Mutating a minibinder against a Streptomycetaceae NUDIX hydrolase

The starting design was a helical, 76-residue minibinder modelled against a NUDIX hydrolase from Streptomycetaceae.

Target sequence: MGQDQQPALTSPERESTVSTEEDTTPEIIRLTADVVCARDGAVLLIERGWPPHKGRLALPGGHVDPGETSRTAAARELLEETGVHVDPDDLTLIGIYDTPDRDPRGRYVTAAYLVSVPADTTAQAQDDAAAICWKPLHDTGHLAFDHSEIVAAAQGRHNAPF

Starting binder: PLLPPEDEAEMHAETARVLGLPAERFSSLEEIARYLKDNPAEAEARVAAAKDPAKGRRHVRMLEKFLRHGGDPDAQ

A model of the two together, with the target as the first chain:
């Protein structure tokens, strides 16, 4: 390999720090999944019980467990936090959100999903969610993390039909 | 560590208060979490005896997630 520039530099100047540029510890990236669960033009949100953003509304979601896909995790977390059951196959991927500082705790990447549920769907705060509410998609206020961006993207992908 | 020290201290003190634990017995939120994981019958009893059992349950779930995710009390 040689060096950063592999010009025929045979110069050892890079060699003195090769091990430093080559940090042998990969960046740890934590994968989560979040769900825009829509009912009659409203989105289901939970109130965060803990830092960061304690007290702020957020999309239902959480860590993807070992051996689990983000799609399965999205459905599982929605059920655990809100009691809403959906078939994972009914989830539509909105996108991957990976801005390096989106989560102040560290490097988090989330897979965001969209699902529509019947008008008579009910939900209640469960697990570690402090409260839940349904808010109009166009009027959610400032959500935790980048979740306002995710909700906006959900609207753009479908152009209306909530 | 994922949790800033002042947030950890607040969560530690509130968890101990909600579950009726002597806060001074535990030097960190992690110690409480490990103690209750190792003593699940006590965890259930303390939730049942809490002034607000639903809040006690939420604290126990937060602690379980905290241990599972390397000091992250919640991912959403």
């Amino acid at each position: 390999m040689g060096q950063d520039q592999q010009p025929a530099l045979t110069s050892p100047e890079r060699e003195s720090t090769v091990s430093t540029e080559e940090d042998t510890t990969p960046e740890i990236i934590r994968l989560t999944a979040d769900v825009v669960c829509a009912r009659d033009g409203a989105v289901l949100l939970i109130e965060r019980g803990w830092p960061p953003h304690k007290g702020r509304l957020a999309l239902p979601g959480g860590h993807v467990d070992p051996g689990e896909t983000s799609r399965t995790a999205a459905a599982r977390e929605l059920l655990e936090e809100t009691g809403v059951h959906v078939d994972p196959d009914d989830l539509t991927l909105i996108g991957i959100y990976d801005t390096p500082d989106r989560d102040p705790r560290g490097r988090y990447v989330t897979a965001a999903y969209l699902v529509s549920v019947p008008a008579d769907t009910t939900a209640q705060a469960q697990d570690d969610a402090a409260a839940i509410c349904w808010k109009p998609l166009h009027d959610t206020g400032h959500l935790a993390f980048d979740h306002s961006e995710i909700v906006a993207a959900a609207q753009g992908r479908h152009n209306a039909p909530f | 560590p994922l949790l800033p020290p002042e947030d950890e201290a607040e969560m530690h003190a509130e968890t101990a208060r909600v579950l009726g634990l002597p806060a001074e017995r535990f030097s960190s939120l992690e110690e409480i979490a490990r103690y209750l994981k190792d003593n699940p019958a006590e965890a259930e009893a303390r939730v049942a005896a809490a002034k607000d059992p639903a809040k006690g349950r939420r604290h126990v779930r937060m602690l379980e997630k905290f241990l599972r995710h390397g000091g992250d009390p919640d991912a959403q």

The binder surrounded a target loop carrying W50 and P51, using D7 and M11 from its first helix, H59 and M62 from its fourth, and P73 from its C-terminal tail. Binder R58, R61 and K65 faced the target's acidic D127 and D128. The tail, from D72 to Q76, reached in among target R48, G62, H63 and R105, while binder L2, at the opposite end of the chain, lay against target R30 and R105.

All structures and effects on binding described here were inferred by computation, and none was observed experimentally. Each trial mutated the baseline, meaning the best design up to that point, and was compared with it. Residues belong to the binder unless marked as the target's.

1. D72T changed a tail aspartate that lay against target H63, formed a salt bridge with target R105 and hydrogen-bonded to target Y108. The mutant was a better predicted binder and became the baseline. T72 hydrogen-bonded to target R105, as did the P73 backbone, and D74 gained hydrogen bonds to target H63 while no longer sitting near the like charge of target D128. Backbone hydrogen bonds from H69 to target R30 and Q76 to target R48 were lost. Threonine probably let the tail settle into a better overall arrangement.

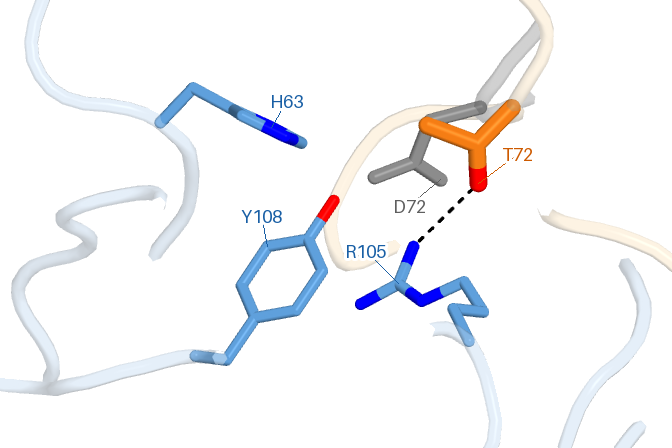
D72T, with the old side chain in gray, the new one in orange, and target H63, R105 and Y108 in blue. Throughout, dashed lines are the polar contacts of just the one model drawn; some don't hold up in repeat predictions, and the text doesn't count them.

2. L3E+E10R replaced an N-terminal loop leucine resting on target P51 and a first-helix glutamate that grazed target K54. The pair ranked far lower and was dropped. The binder could no longer be placed reliably on the target. Losing a nonpolar contact or putting a positive charge near a lysine could each have contributed.

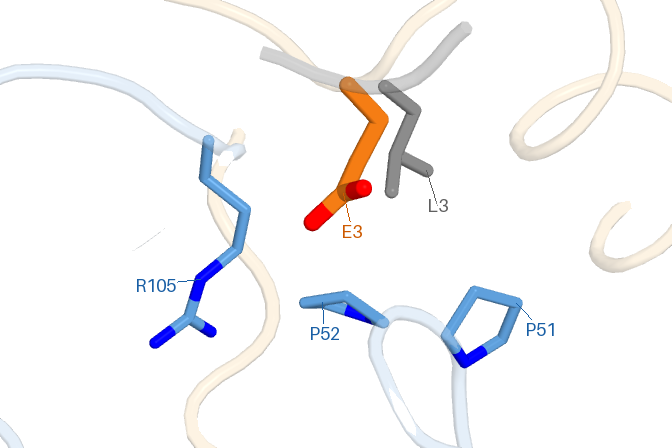
L3E beside target P51, P52 and R105.

3. H59F exchanged a fourth-helix histidine, which leaned on target W50, for a larger, nonpolar ring. Predicted affinity was lower, so histidine stayed. F59 only brushed the tryptophan, and although L29 now reached it, T72 lost its hydrogen bond to target R105. Phenylalanine may have fitted this space less well, despite being aromatic.

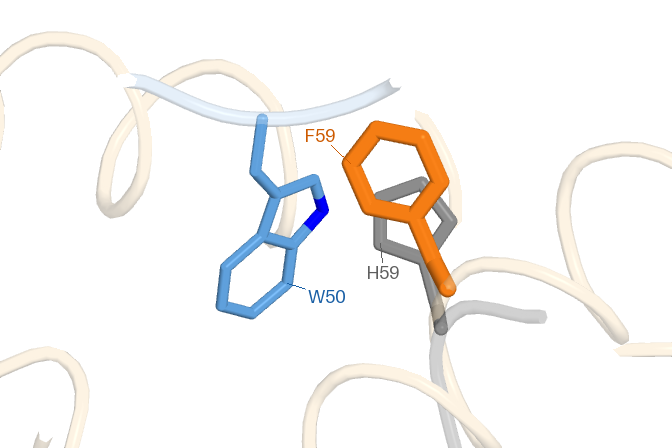
H59F next to target W50.

4. K65Q neutralized a fourth-helix lysine that formed salt bridges with target D127 and D128. It outperformed the baseline in silico and was kept. Q65 made no lasting contact, R61 let go of target D127 and R58 of target D128, and L3 gained contact with target R105. These changes do not readily explain the gain, though exposed salt bridges can be worth little once the cost of shedding water is paid.

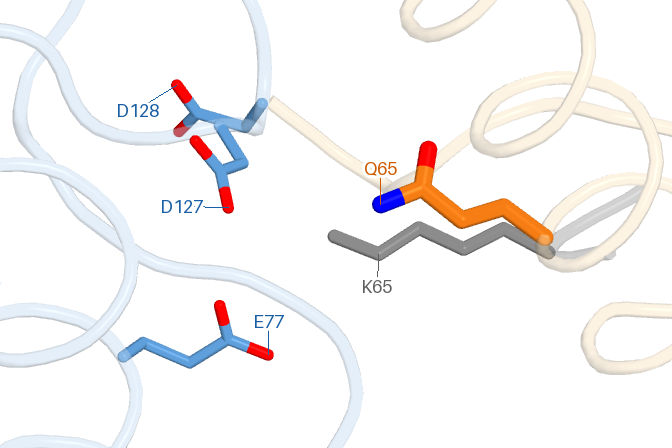
K65Q with target E77, D127 and D128.

5. R61Y put an aromatic ring in place of a fourth-helix arginine, which by then paired with target E80 and lay against target D128. The mutation was predicted to be severely damaging and was discarded. No dependable bound arrangement emerged. A plausible reason is that this acidic patch suited a flexible cation much better than a bulky neutral ring.

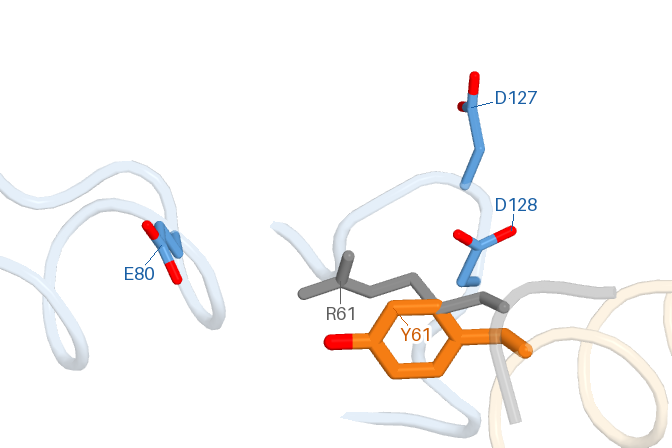
R61Y near target E80, D127 and D128.

6. L3Y+P73F altered both ends of the chain. L3 touched target R105, while P73 rested on target W50 and hydrogen-bonded through its backbone to target R105. The result was a much poorer predicted binder and was set aside. Both new rings kept those contacts, and Y3 added target P51, but A75 lost its backbone hydrogen bond to target R48 and Q76 left target I46 and G61. Disturbing the tail's tip may have been the cost, though neither mutation was tested alone.

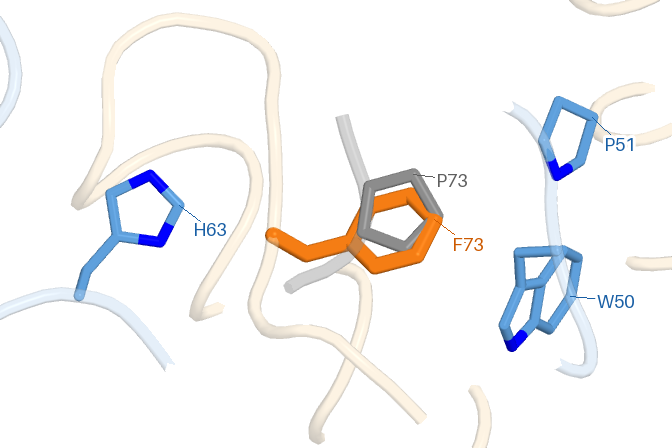
P73F among target W50, P51 and H63.

7. M62I swapped a fourth-helix methionine lying on target W50 for a branched side chain of similar size. Predicted affinity fell sharply, and methionine was retained. The modelled complex was too uncertain to read contacts from. Methionine can bend around an indole ring, which the stiffer isoleucine perhaps could not do here.

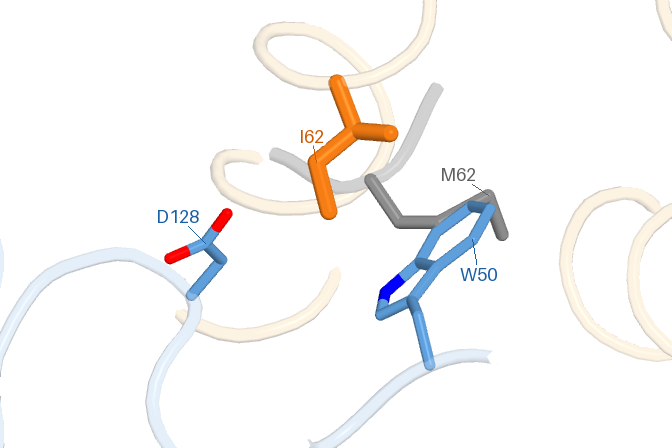
M62I with target W50 and D128.

8. H12F+A50V changed a first-helix histidine and a loop alanine, neither in regular contact with the target. The pair ranked higher and was carried forward. F12 and V50 also stayed off the target, so the contacts offer no explanation. Better packing within the binder is one possibility, with no way to credit either mutation separately.

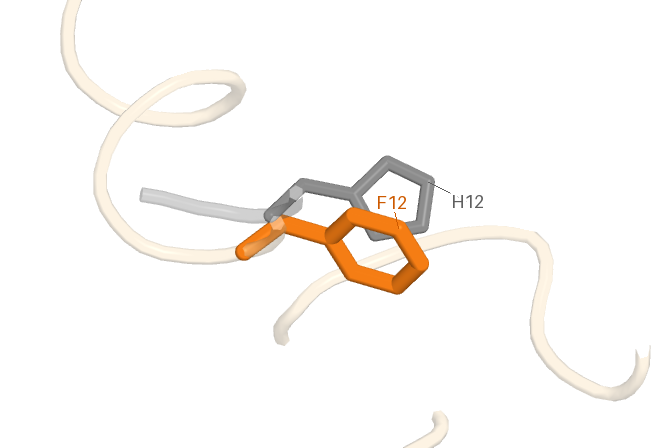
H12F, with no target residue near enough to draw.

9. P1Q replaced the binder's first residue, which had no consistent partner on the target. The mutation was predicted to be tolerated, ranking about level, and the baseline stayed as it was. Glutamine found no partner either, as might be expected at a free chain end.

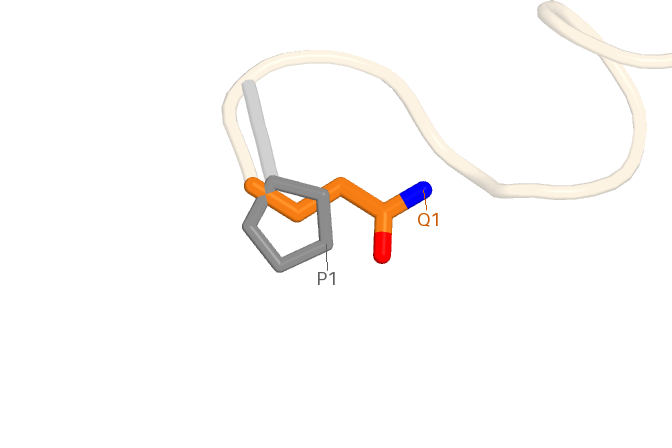
P1Q, with no target residue within drawing distance.

10. R58Q+R61V removed two positive charges from the fourth helix. R58 touched target D127 and A130, while R61 touched target D127 and formed salt bridges with target E80 and D128. The double mutant underperformed in silico and was not kept. Q58 made only glancing contacts, and V61 still met both aspartates but had no salt bridges. Lost charge pairing is the likely cause, although each position's share is unknown.

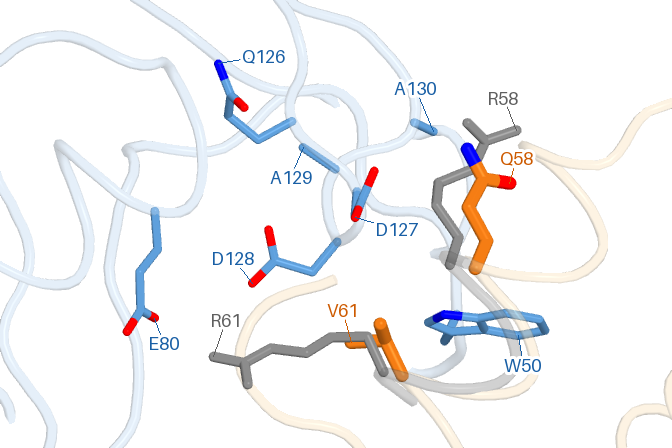
R58Q+R61V facing target residues including E80, D127, D128 and A130.

11. H59A cut the histidine beside target W50 back to a methyl group. This ranked lower, leaving the baseline unchanged. A59 still touched the tryptophan, E14 joined it there, and E10 gained a salt bridge with target K54. Since phenylalanine had also fallen short, histidine's particular shape or polarity seemed to matter more than contact alone.

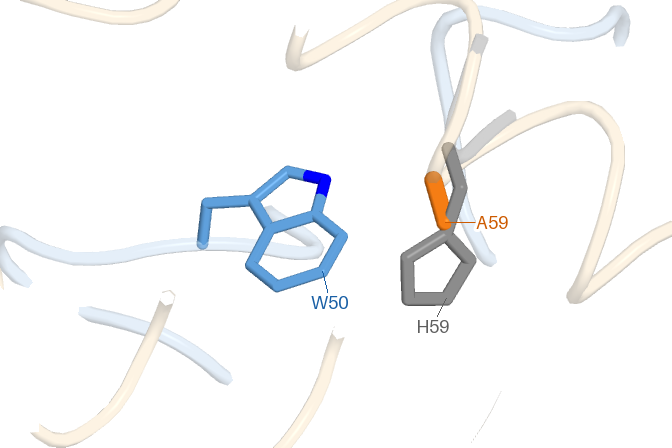
H59A alongside target W50.

12. Q65D introduced an acid where glutamine just skimmed target D128. It gave a poorer predicted binder, so glutamine remained. D65 sat close to that same aspartate, suggesting repulsion. Neutral glutamine had now ranked above both a positive and a negative residue here, so charge complementarity alone could not account for this position.

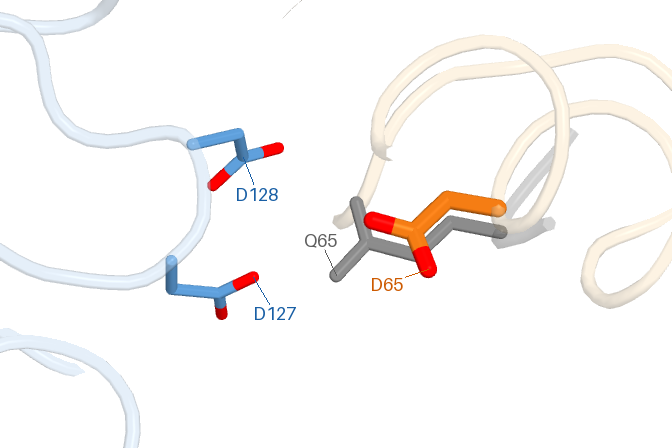
Q65D opposite target D127 and D128.

13. R61Y+A75P changed the arginine paired with target E80 and D128, together with a tail alanine whose backbone hydrogen-bonded to target R48. Predicted affinity was far lower, and both were rejected. Y61 touched target D128 without salt bridges. P75 lay against target T32, G62, H63 and R105 but lacked alanine's hydrogen bond. R61Y alone had been very costly on an earlier baseline, so the proline's own effect remains unclear.

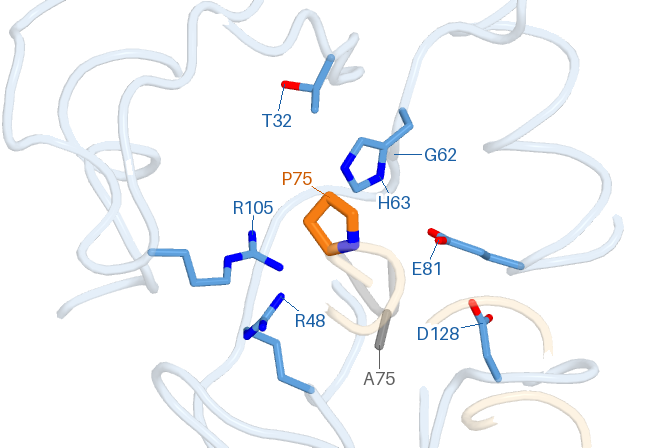
A75P amid target residues including T32, R48, G62, H63 and R105.

14. P73I replaced the tail proline that sat on target W50 and bonded through its backbone to target R105. The mutant underperformed badly in silico and was dropped. I73 kept both interactions and H69 gained a backbone hydrogen bond to target R30, so the contacts do not explain the loss. Proline may have held the tail in shape, which would also fit the result of L3Y+P73F.

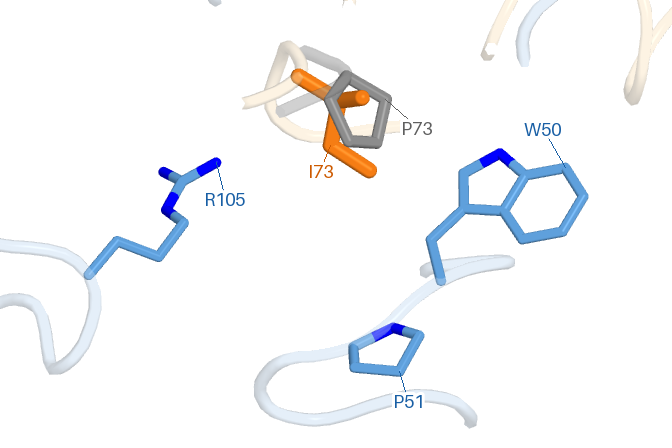
P73I with target W50, P51 and R105.

15. P4S+R17E changed an N-terminal loop proline and reversed a charge on the first helix, at positions with no persistent target contact. The combination was predicted to be advantageous and became the baseline. Neither new residue engaged the target. The benefit was presumably indirect, perhaps through loop geometry or the binder's own charge balance, and cannot be assigned to one mutation.

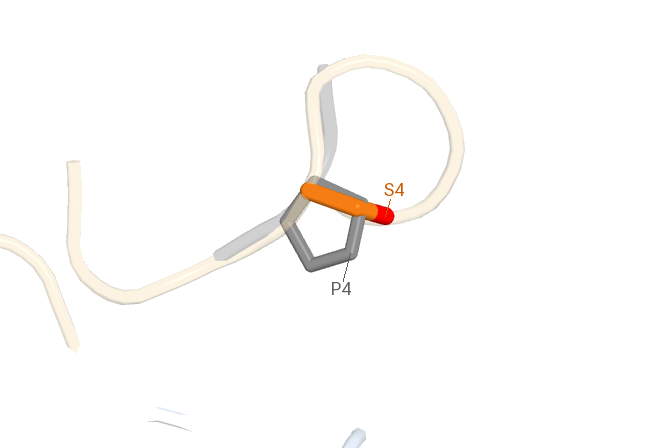
P4S, with no target residue close enough to appear.

16. T72L put a larger, nonpolar side chain in place of the threonine hydrogen-bonded to target R105. It ranked far lower, and threonine was retained. L72 lay against target R30, R105 and Y108, but the hydrogen bond was gone and L2 lost contact with target R30. Taken with the original aspartate, this suggests a preference for a small, polar, uncharged residue.

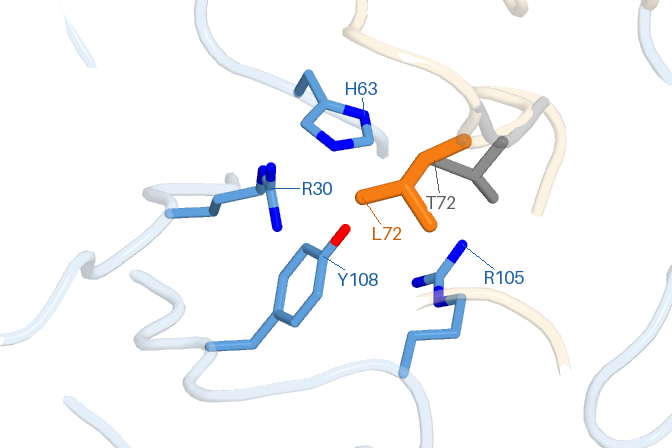
T72L among target R30, H63, R105 and Y108.

17. D7I replaced a first-helix aspartate resting against target P51. The change was predicted to be highly damaging and was not adopted. I7 still met the proline, but M11 lost target W50, R57 lost its salt bridge with target D127, and R68 came near the like charge of target R76. The binder probably shifted as a whole, and new contacts from P73 to target P51 and D74 to target R48 did not compensate.

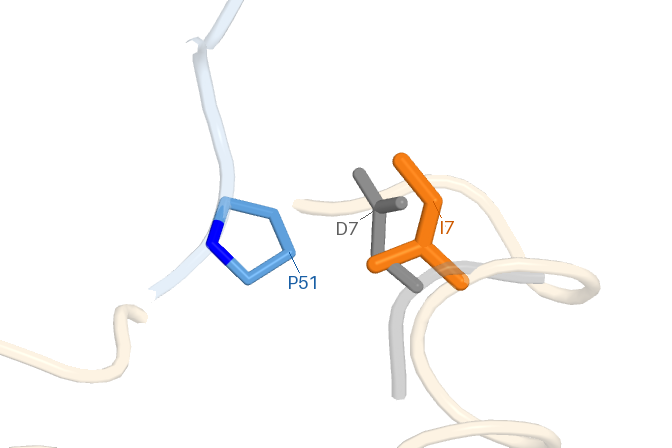
D7I beside target P51.

18. L3I+E14D made two conservative changes, to the leucine touching target R105 and to a first-helix glutamate salt-bridged to target K54. Predicted affinity was lower, and neither was kept. I3 only grazed target P51 and R105, and D14 lost the salt bridge. The tail also rearranged, with D74 gaining salt bridges to target R48 and R105 but losing its bond to the backbone of target H63. Reduced reach at either mutated position could have been responsible.

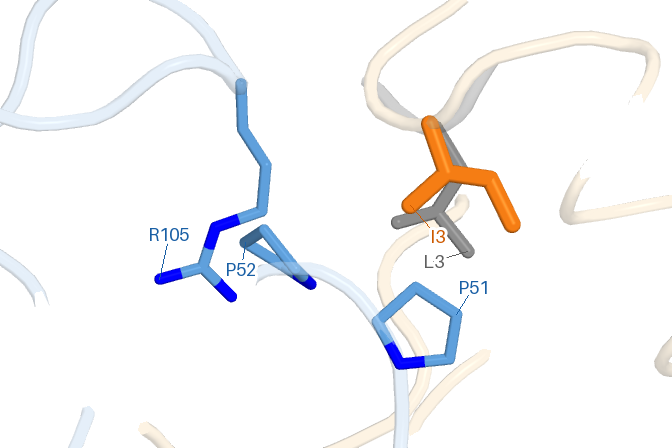
L3I near target P51, P52 and R105.

19. L3V shortened the same leucine lying against target R105. The mutant was a poorer predicted binder, so leucine stayed. V3 had no stable hold on the target. Leucine's length and shape probably suited this spot, consistent with the other substitutions here, although those had all come with a second mutation.

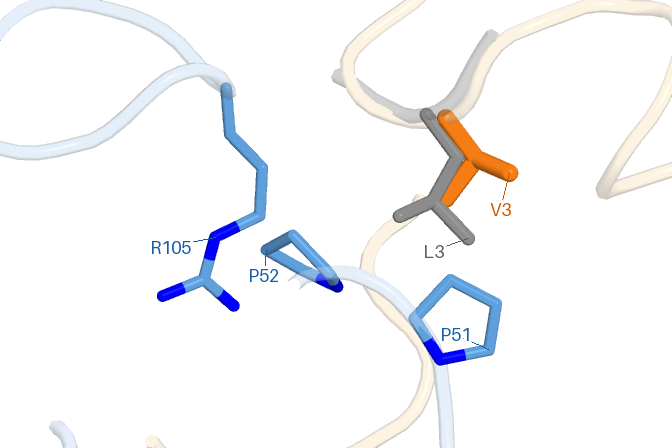
L3V with target P51, P52 and R105.

The best design overall was the baseline from trial 15, carrying P4S+H12F+R17E+A50V+K65Q+D72T. It ranked far higher than the starting design, and its interface was predicted with confidence.

Final binder: PLLSPEDEAEMFAETAEVLGLPAERFSSLEEIARYLKDNPAEAEARVAAVKDPAKGRRHVRMLEQFLRHGGTPDAQ

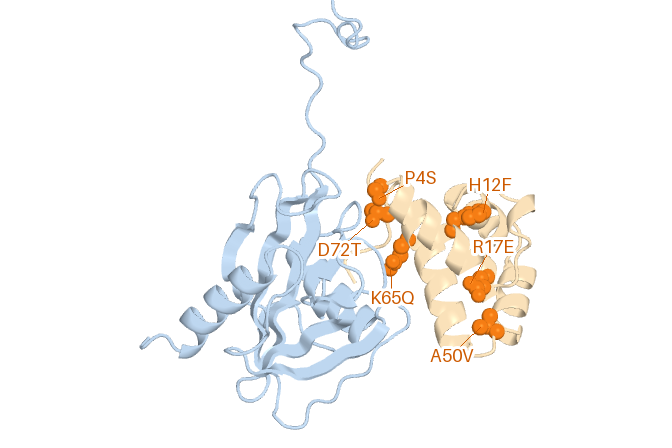
The final complex, with the target in pale blue, the binder in pale orange and side chains that differ from the start as orange spheres.

For this target, the predictions favor a close fit around its W50 and P51: flexible methionine at binder position 62, histidine at 59, proline at 73 and aspartate at 7, accompanied by M11, which was never varied. Facing target E80, D127 and D128, they favor keeping the fourth helix's arginines, most clearly R61, with neutral glutamine at 65. Near target R105 they favor a small hydrogen-bonding threonine at 72 and leucine at 3. The final model also has D74 hydrogen-bonded to target H63, the A75 backbone to target R48, and E14 paired with target K54, though none of these was tested in isolation.

The predictions argue against an acid at 65, tyrosine at 61, phenylalanine or alanine at 59, valine at 3, and branched nonpolar replacements at 7, 62, 72 or 73, even where these appear to preserve contact. Positions away from the interface also deserve attention, since four of the six retained mutations lay there.